The target was UPF0102 protein XPR_3720 from Xanthomonas arboricola pv. pruni.

Target sequence: MPAARQQRGAAVEAAARALLEQAGLRLVVGNANYRGGELDLVMRDGQALVFVEVRYRRDNRFGGGAASVDARKRRKLVLAAQLFLAHHPALATLPCRFDVVEASGEPPVLNWIRDAFRADDC

Starting nanobody, numbered sequentially: QVQLQESGGGLVQPGGSLRLSCAASGDFSRIALMGWYRQSPGKQRELVATILSANKPLHVYSVKGRFTISRENAKNAWYLQMNSLKPEDTGVYYCHAKDRGFYNSWGQGTQVTVSS

Predicted starting complex, target first:
Amino acid sequence: MPAARQQRGAAVEAAARALLEQAGLRLVVGNANYRGGELDLVMRDGQALVFVEVRYRRDNRFGGGAASVDARKRRKLVLAAQLFLAHHPALATLPCRFDVVEASGEPPVLNWIRDAFRADDC
Amino acid sequence: QVQLQESGGGLVQPGGSLRLSCAASGDFSRIALMGWYRQSPGKQRELVATILSANKPLHVYSVKGRFTISRENAKNAWYLQMNSLKPEDTGVYYCHAKDRGFYNSWGQGTQVTVSS
């Protein structure tokens, strides 16, 4: 049911935000929505702008990479980031990167993958 | 990487017009965001105008209807048309691009001086 999934998603996102804030990042905005894509967390890491995708995964039984965000999702994230920058021109000249926080198991264990993909790797 | 070169600056009387050009070398299709910034003496660099190069152009930020940003894909260039210039528009004007890899490129700047 969507309600239980939404509660888990919100809790995982809050935990991911807390992890990142403990590491010294500062929140710019959460849950920025645009046509064609959304950004879970937009953070500042010093002078860098960090777009963070938060994912919940059950145990990875195929041994795949922890940071595997497929190309379609990566393209949507890049488009959403471009739209974010166009709506926030004061931030548009900052260096940018894309991070992933994966949560797995119950209770969730978080794995933060810095610079998980480049925007031009889609 | 994209390299940027401004042109079109100079000395102009109040009320005059100038058209700045930014020529991009390299693959113009890789530019995701393009804009113009200016820096007056003793002040911080400020946004003048921006345009999204992708499928959805955004509203141009302009100086109260006097400046207009435009792009010309065939020439790998974008422009700042500056009309009704005032002394407070004096400064160094920089073009800026952010590519699809989110790397920033800046021109070296072109001086605009509005003075009687």
């Amino acid at each position: 049911m969507p309600a239980a999934r939404q509660q888990r998603g919100a809790a995982v996102e809050a935990a991911a935000r807390a992890l990142l804030e403990q590491a010294g990042l500062r929140l710019v905005v959460g849950n920025a929505n645009y046509r064609g894509g959304e950004l879970d967390l937009v953070m500042r890491d010093g002078q860098a702008l960090v777009f963070v995708e938060v994912r919940y995964r059950r145990d990875n039984r195929f041994g795949g990479g922890a940071a595997s965000v497929d190309a379609r999702k990566r393209r949507k994230l890049v488009l959403a980031a471009q739209l974010f920058l166009a709506h926030h021109p004061a931030l548009a000249t900052l260096p940018c990167r894309f991070d992933v926080v994966e949560a797995s198991g119950e209770p969730p264990v978080l794995n933060w993958i810095r610079d998980a993909f480049r925007a031009d790797d889609c | 990487q994209v390299q940027l070169q401004e042109s079109g600056g100079g000395l102009v009387q109040p009320g005059g017009s100038l058209r700045l050009s930014c020529a991009a070398s390299g693959d113009f299709s890789r530019i995701a965001l393009m804009g113009w910034y200016r820096q007056s003496p003793g002040k911080q660099r400020e946004l003048v105008a921006t345009i999204l190069s992708a499928n959805k152009p955004l509203h141009v930020y302009s100086v109260k209807g006097r400046f207009t940003i435009s792009r010309e894909n065939a020439k790998n260039a974008w422009y700042l048309q500056m009309n009704s210039l005032k002394p407070e528009d004096t400064g160094v004007y920089y073009c800026h691009a952010k590519d699809r890899g989110f790397y920033n490129s800046w021109g070296q700047g072109t001086q605009v001086t509005v003075s009687s």

All structures and binding outcomes described here were predicted computationally, not measured.

## Mutant 1

With the binder swaps R30H in CDR1 and R100T and F102H in CDR3, the modelled interface deteriorated. Neither this mutant nor the starting design was placed reliably on the target, so contacts could not explain the difference.

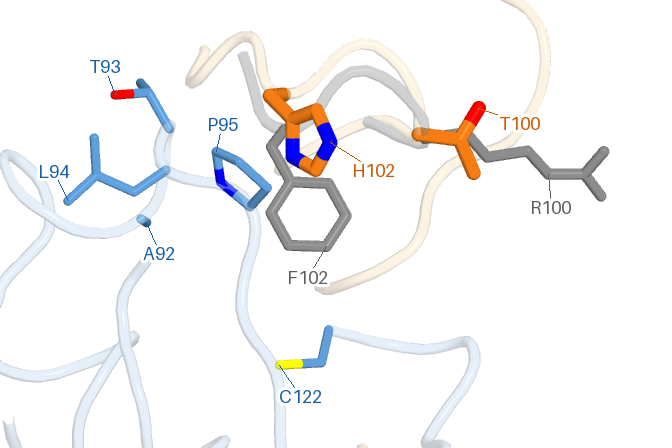
F102H and R100T near target Ala92 to Pro95, with the old binder overlaid on the new pose (old side chains gray, new orange, target blue). Throughout, dashed lines are the polar contacts of just the one model drawn; a bond that most other predictions lack is treated as absent in the text.

## Mutant 2

L52T and L58H in CDR2, together with R100Q, were superior by the score and became the running best. A credible pose emerged, in which binder His58 lay against target Pro89, Thr52 grazed target Ala86, and Gln100 brushed target Val78, Gln82 and Ala119. Histidine's flat ring can rest well on proline, although no swap could be credited separately.

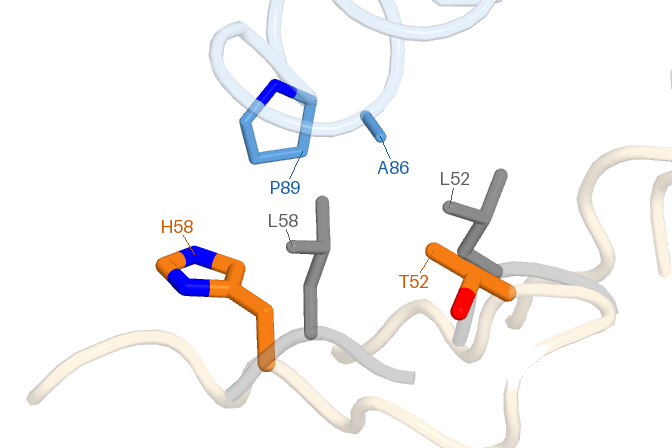
L58H and L52T beside target Ala86 and Pro89, with the old binder overlaid on the new pose.

## Mutant 3

F102N made the modelled interface deteriorate sharply. Binder Phe102 had occupied a largely nonpolar site formed by target Phe51, Ala81, Gln82, Leu85, Cys96, Phe98 and Ala119. With asparagine, the pose became uncertain. A small polar amide probably could neither fill this site nor repay the cost of shedding its water.

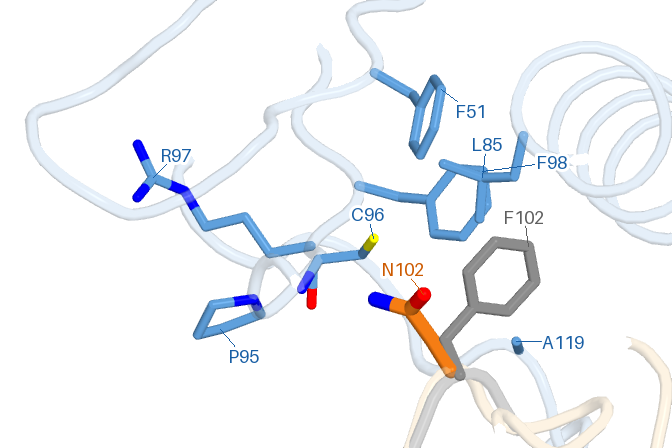
F102N overlaid on the earlier pose, near target Phe51, Leu85, Cys96 and Phe98.

## Mutant 4

The CDR3 swap K98N was far inferior by the score. Binder Lys98 had rested against target Leu85 and Ala92 while hydrogen bonding to the backbone of Ala92 and Leu94. The mutant had no dependable pose, perhaps because asparagine was too short to reach those backbone oxygens.

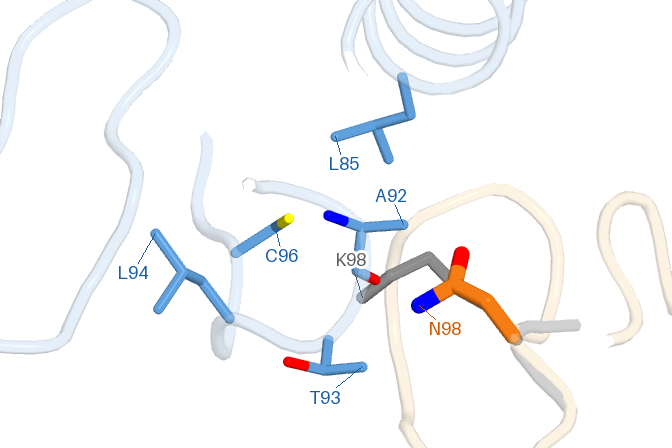
K98N overlaid on the earlier pose, near target Leu85, Ala92 and Leu94.

## Mutant 5

L33P in CDR1 improved the modelled interface greatly and was carried forward. Binder Leu33 had contacted target Ala92, whereas proline sat against the helical residues Leu85 and Ala86. Binder Ser29 gained a hydrogen bond to target Gln82, and Ile31 met target Leu79 and Gln82, although Lys98 lost its hold on target Ala92. Proline's constrained backbone may have settled CDR1 against the helix.

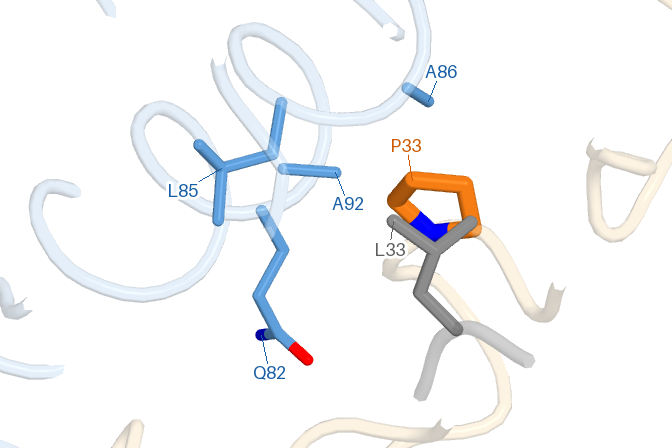
L33P with target Gln82, Leu85, Ala86 and Ala92.

## Mutant 6

Combining T50I in CDR2 with G101Y and F102Y gave a much inferior score. Previously, binder Thr50 had contacted target Pro89, Gly101 had skimmed target Ala119 and Asp120, and Phe102 had filled its nonpolar site. No reliable placement remained. All the swaps added bulk, so crowding was a plausible cause.

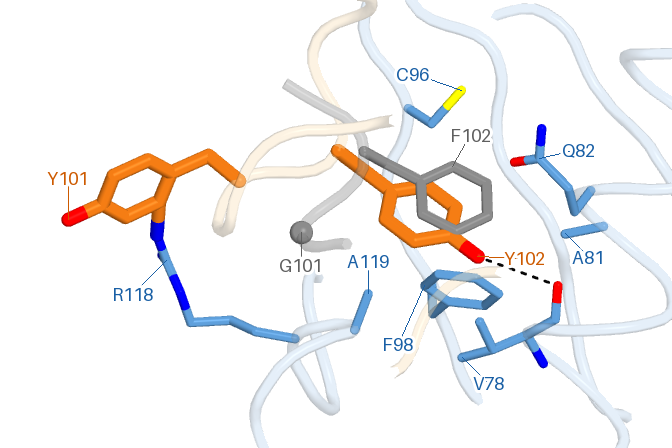
F102Y and G101Y near target Val78, Gln82, Phe98 and Ala119.

## Mutant 7

The modelled interface improved with A32L, P33I and Q100R, giving a new running best. Binder Leu32 kept alanine's contact with target Gln82, and Ile33 bridged target Leu85 and Ala92 in place of Leu85 and Ala86. Where Gln100 had made only glancing contacts, the restored Arg100 leaned on target Gln82 and hydrogen bonded to it through the binder backbone.

Binder Lys98 regained target Ala92 and Tyr103 bonded to target Asp120, while the Ser29 and Ile31 contacts disappeared. Firmer CDR3 attachment may have outweighed that loss, but the swaps were not separated.

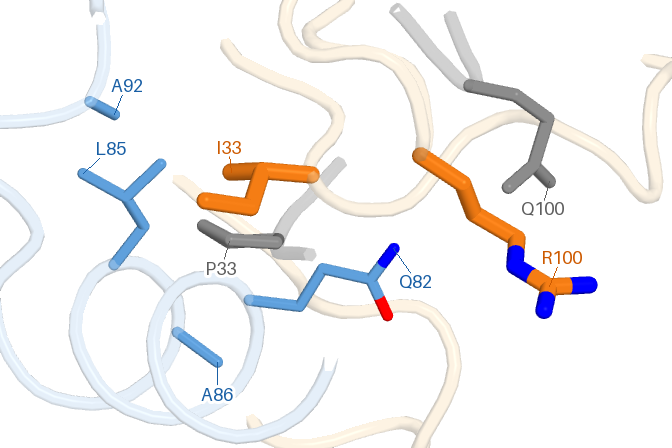
P33I and Q100R with target Gln82, Leu85, Ala86 and Ala92.

## Mutant 8

Y103R left the modelled interface essentially unchanged and was not retained. Binder Tyr103 had hydrogen bonded to target Arg118 and Asp120, whereas arginine found no lasting partner. Those bonds therefore seemed to contribute little, as is common where water competes for polar groups.

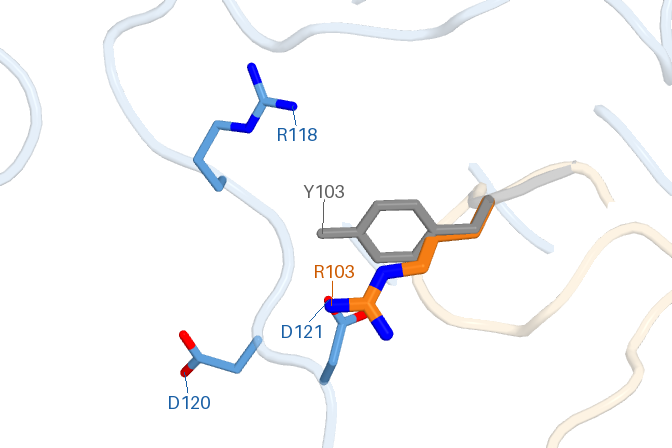
Y103R near target Arg118, Asp120 and Asp121.

## Mutant 9

T52P, K98R and F102L together were inferior by the score. Binder Pro52 preserved the contact with target Ala86. Arg98 kept the bonds to the target backbone but rested on Leu85 instead of Ala92, which binder Ile33 also lost. Leu102 retained target Leu85, Phe98 and Ala119 but gave up Val78, Ala81, Gln82 and Cys96. Incomplete filling of this site was a likely, though unisolated, cause.

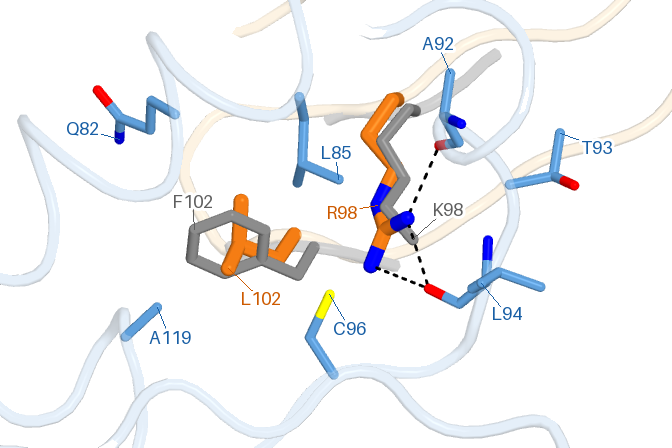
F102L and K98R with target Leu85, Ala92, Leu94 and Ala119.

## Mutant 10

The CDR3 swaps H96K, F102Y and Y103F caused a large deterioration of the modelled interface. Binder His96 had lain against target Thr93, Phe102 in the nonpolar site and Tyr103 by target Arg118 and Asp120; the mutant could not be positioned reliably. Since mutant 8 tolerated losing the Tyr103 bonds, the other swaps were likelier causes.

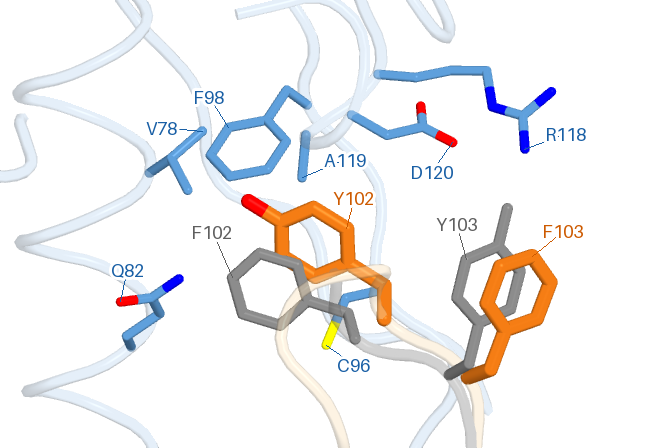
F102Y and Y103F overlaid on the earlier pose, near target Phe98, Arg118 and Asp120.

## Mutant 11

A mutant carrying H58I, R100H and Y103W scored far below the running best. Binder residue 58 left target Pro89 and only grazed Ala86, while residue 100 lost target Gln82 and merely brushed Ala119. Trp103 lay against target Arg118 without tyrosine's hydrogen bonds. New contacts from binder Lys98 to target Leu85 and from Phe102 to target Phe51 apparently did not compensate.

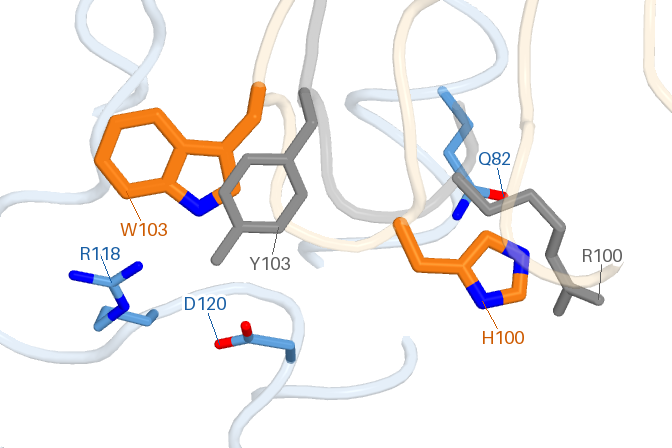
R100H and Y103W near target Gln82, Arg118 and Asp120.

## Mutant 12

With K98W, the modelled interface deteriorated severely. A trustworthy pose was lost, along with lysine's bonds to the backbone of target Ala92 and Leu94. Like asparagine, tryptophan lacks a long, flexible chain with a positive tip, which this site appeared to favor.

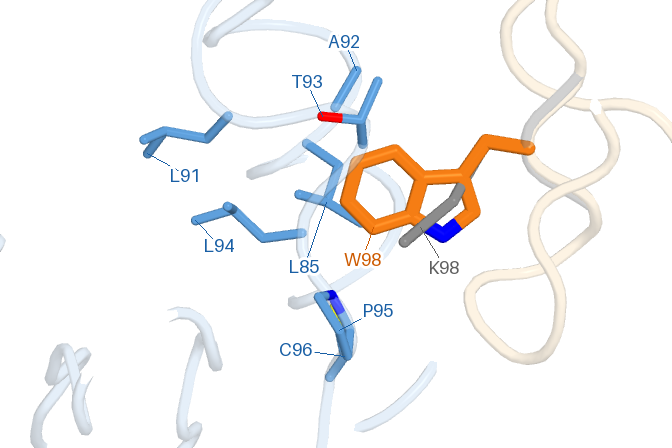
K98W overlaid on the earlier pose, near target Leu85, Ala92 and Leu94.

## Mutant 13

L32V, Y103R and N104I proved markedly inferior by the score. The shorter binder Val32 lost target Gln82, and Arg103 only skimmed target Asp120. Binder Asn104 had contacted target Thr93 and hydrogen bonded to its backbone, but isoleucine did neither. Binder Tyr37 and Thr52 formed new hydrogen bonds, while Leu47, Lys98 and Trp106 lost contacts. As Y103R alone was neutral, L32V or N104I was more probably responsible.

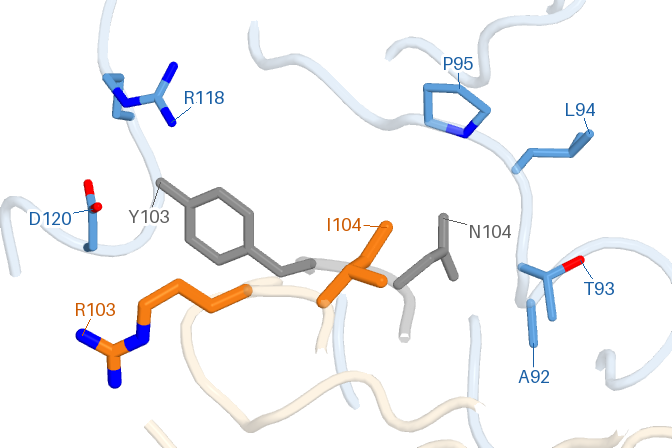
N104I and Y103R near target Thr93, Pro95, Arg118 and Asp120.

## Mutant 14

H58I alone made the modelled interface deteriorate substantially. Isoleucine still met target Pro89, as did binder Thr50. Binder Lys98 gained target Leu85, and Phe102 exchanged target Ala119 for Phe51. These modest shifts did not explain so large a decline, although histidine's ring may have fitted proline better than a branched chain.

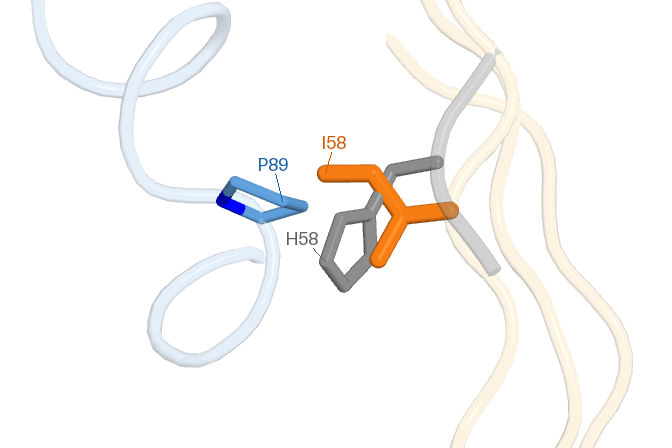
H58I beside target Pro89.

## Mutant 15

The score for T50S, F102Y and N104I was far inferior. Binder Ser50 hydrogen bonded to the backbone of target Pro89, which threonine had only grazed. Tyr102 kept phenylalanine's contacts and added bonds to the backbone of target Val78 and Gln82. However, Ile104 lost asparagine's bond to target Thr93, and binder Leu47, Lys98 and Trp106 lost the same contacts as in mutant 13. The shared N104I swap may have unsettled this region despite the added hydrogen bonds.

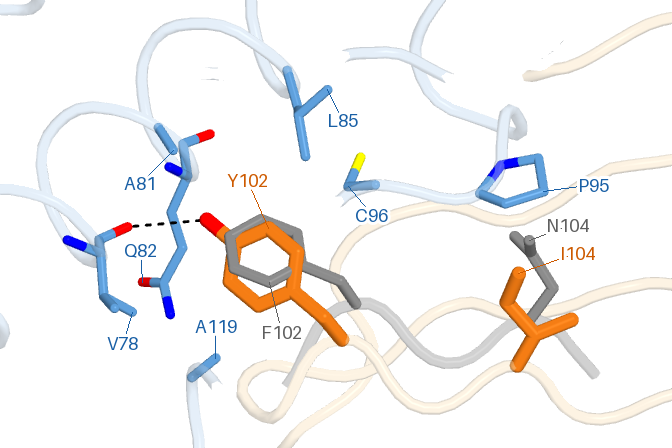
F102Y and N104I with target Val78, Gln82, Leu85 and Pro95.

## Mutant 16

H58W, H96N and R100Q brought a steep deterioration in the modelled interface. Binder Trp58 covered target Ala90 as well as Pro89, and Gln100 preserved arginine's interactions with target Gln82. Asn96 lost target Thr93, binder Asn104 lost its bond to that residue, and Lys98 no longer rested on target Ala92. A looser grip around Thr93 may have outweighed gains elsewhere.

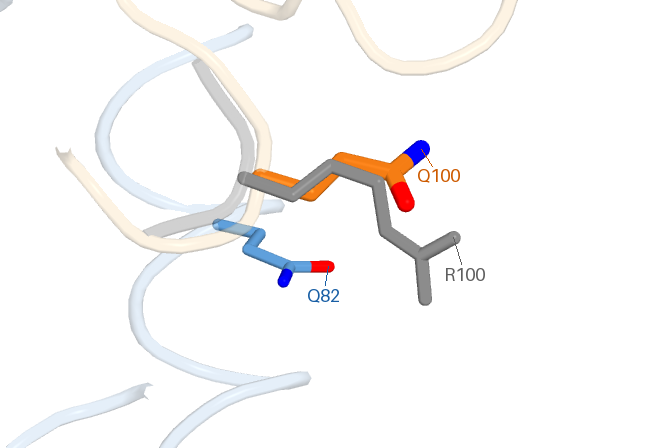
R100Q beside target Gln82.

## Mutant 17

H58D, K98E and F102Y were much inferior by the score. No convincing pose remained to show the former contacts with target Pro89, Ala92 and Leu94 or the nonpolar site. Glutamate cannot donate lysine's hydrogen bonds and would probably repel the target's backbone oxygens, although the other swaps could also have contributed.

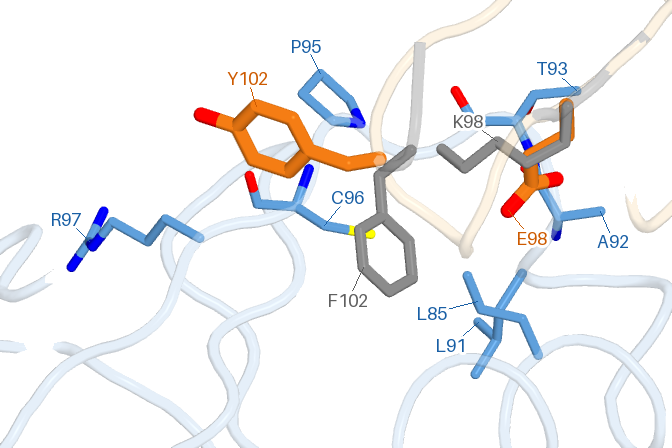
F102Y and K98E overlaid on the earlier pose, near target Leu85, Ala92 and Cys96.

## Final design

Mutant 7 was the overall best, differing from the start by A32L, L33I, L52T and L58H. It was far superior to the start by the score, and its interface was predicted with confidence.

Final nanobody sequence: QVQLQESGGGLVQPGGSLRLSCAASGDFSRILIMGWYRQSPGKQRELVATITSANKPHHVYSVKGRFTISRENAKNAWYLQMNSLKPEDTGVYYCHAKDRGFYNSWGQGTQVTVSS

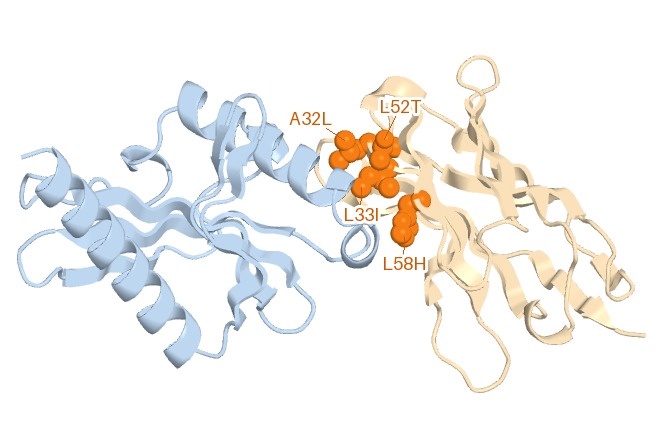
The final complex, with the target pale blue, the binder pale orange and side chains differing from the start as orange spheres.

## What the predictions favored

The predictions favored three binder residues in particular, each sensitive to a single swap. Phe102 supplied a large nonpolar ring for the site bounded by target Val78, Ala81, Leu85, Cys96, Phe98 and Ala119. Lys98 supplied a long, positive hydrogen bond donor for the backbone of target Ala92 and Leu94. His58 presented a compact ring to target Pro89.

Binder position 33 did well with proline or isoleucine against target Leu85. Combined swaps gave weaker support for Leu32 and Arg100 at target Gln82, Thr52 at target Ala86, and the polar His96 and Asn104 at target Thr93. Binder Tyr103 appeared replaceable, at least by arginine.

The predictions disfavored asparagine at binder position 102, asparagine or tryptophan at 98, and isoleucine at 58. Mutants containing Tyr102 or Ile104 always fared poorly, though neither swap was tested alone. Extra hydrogen bonds did not rescue designs that loosened the contacts around target Ala92 and Thr93.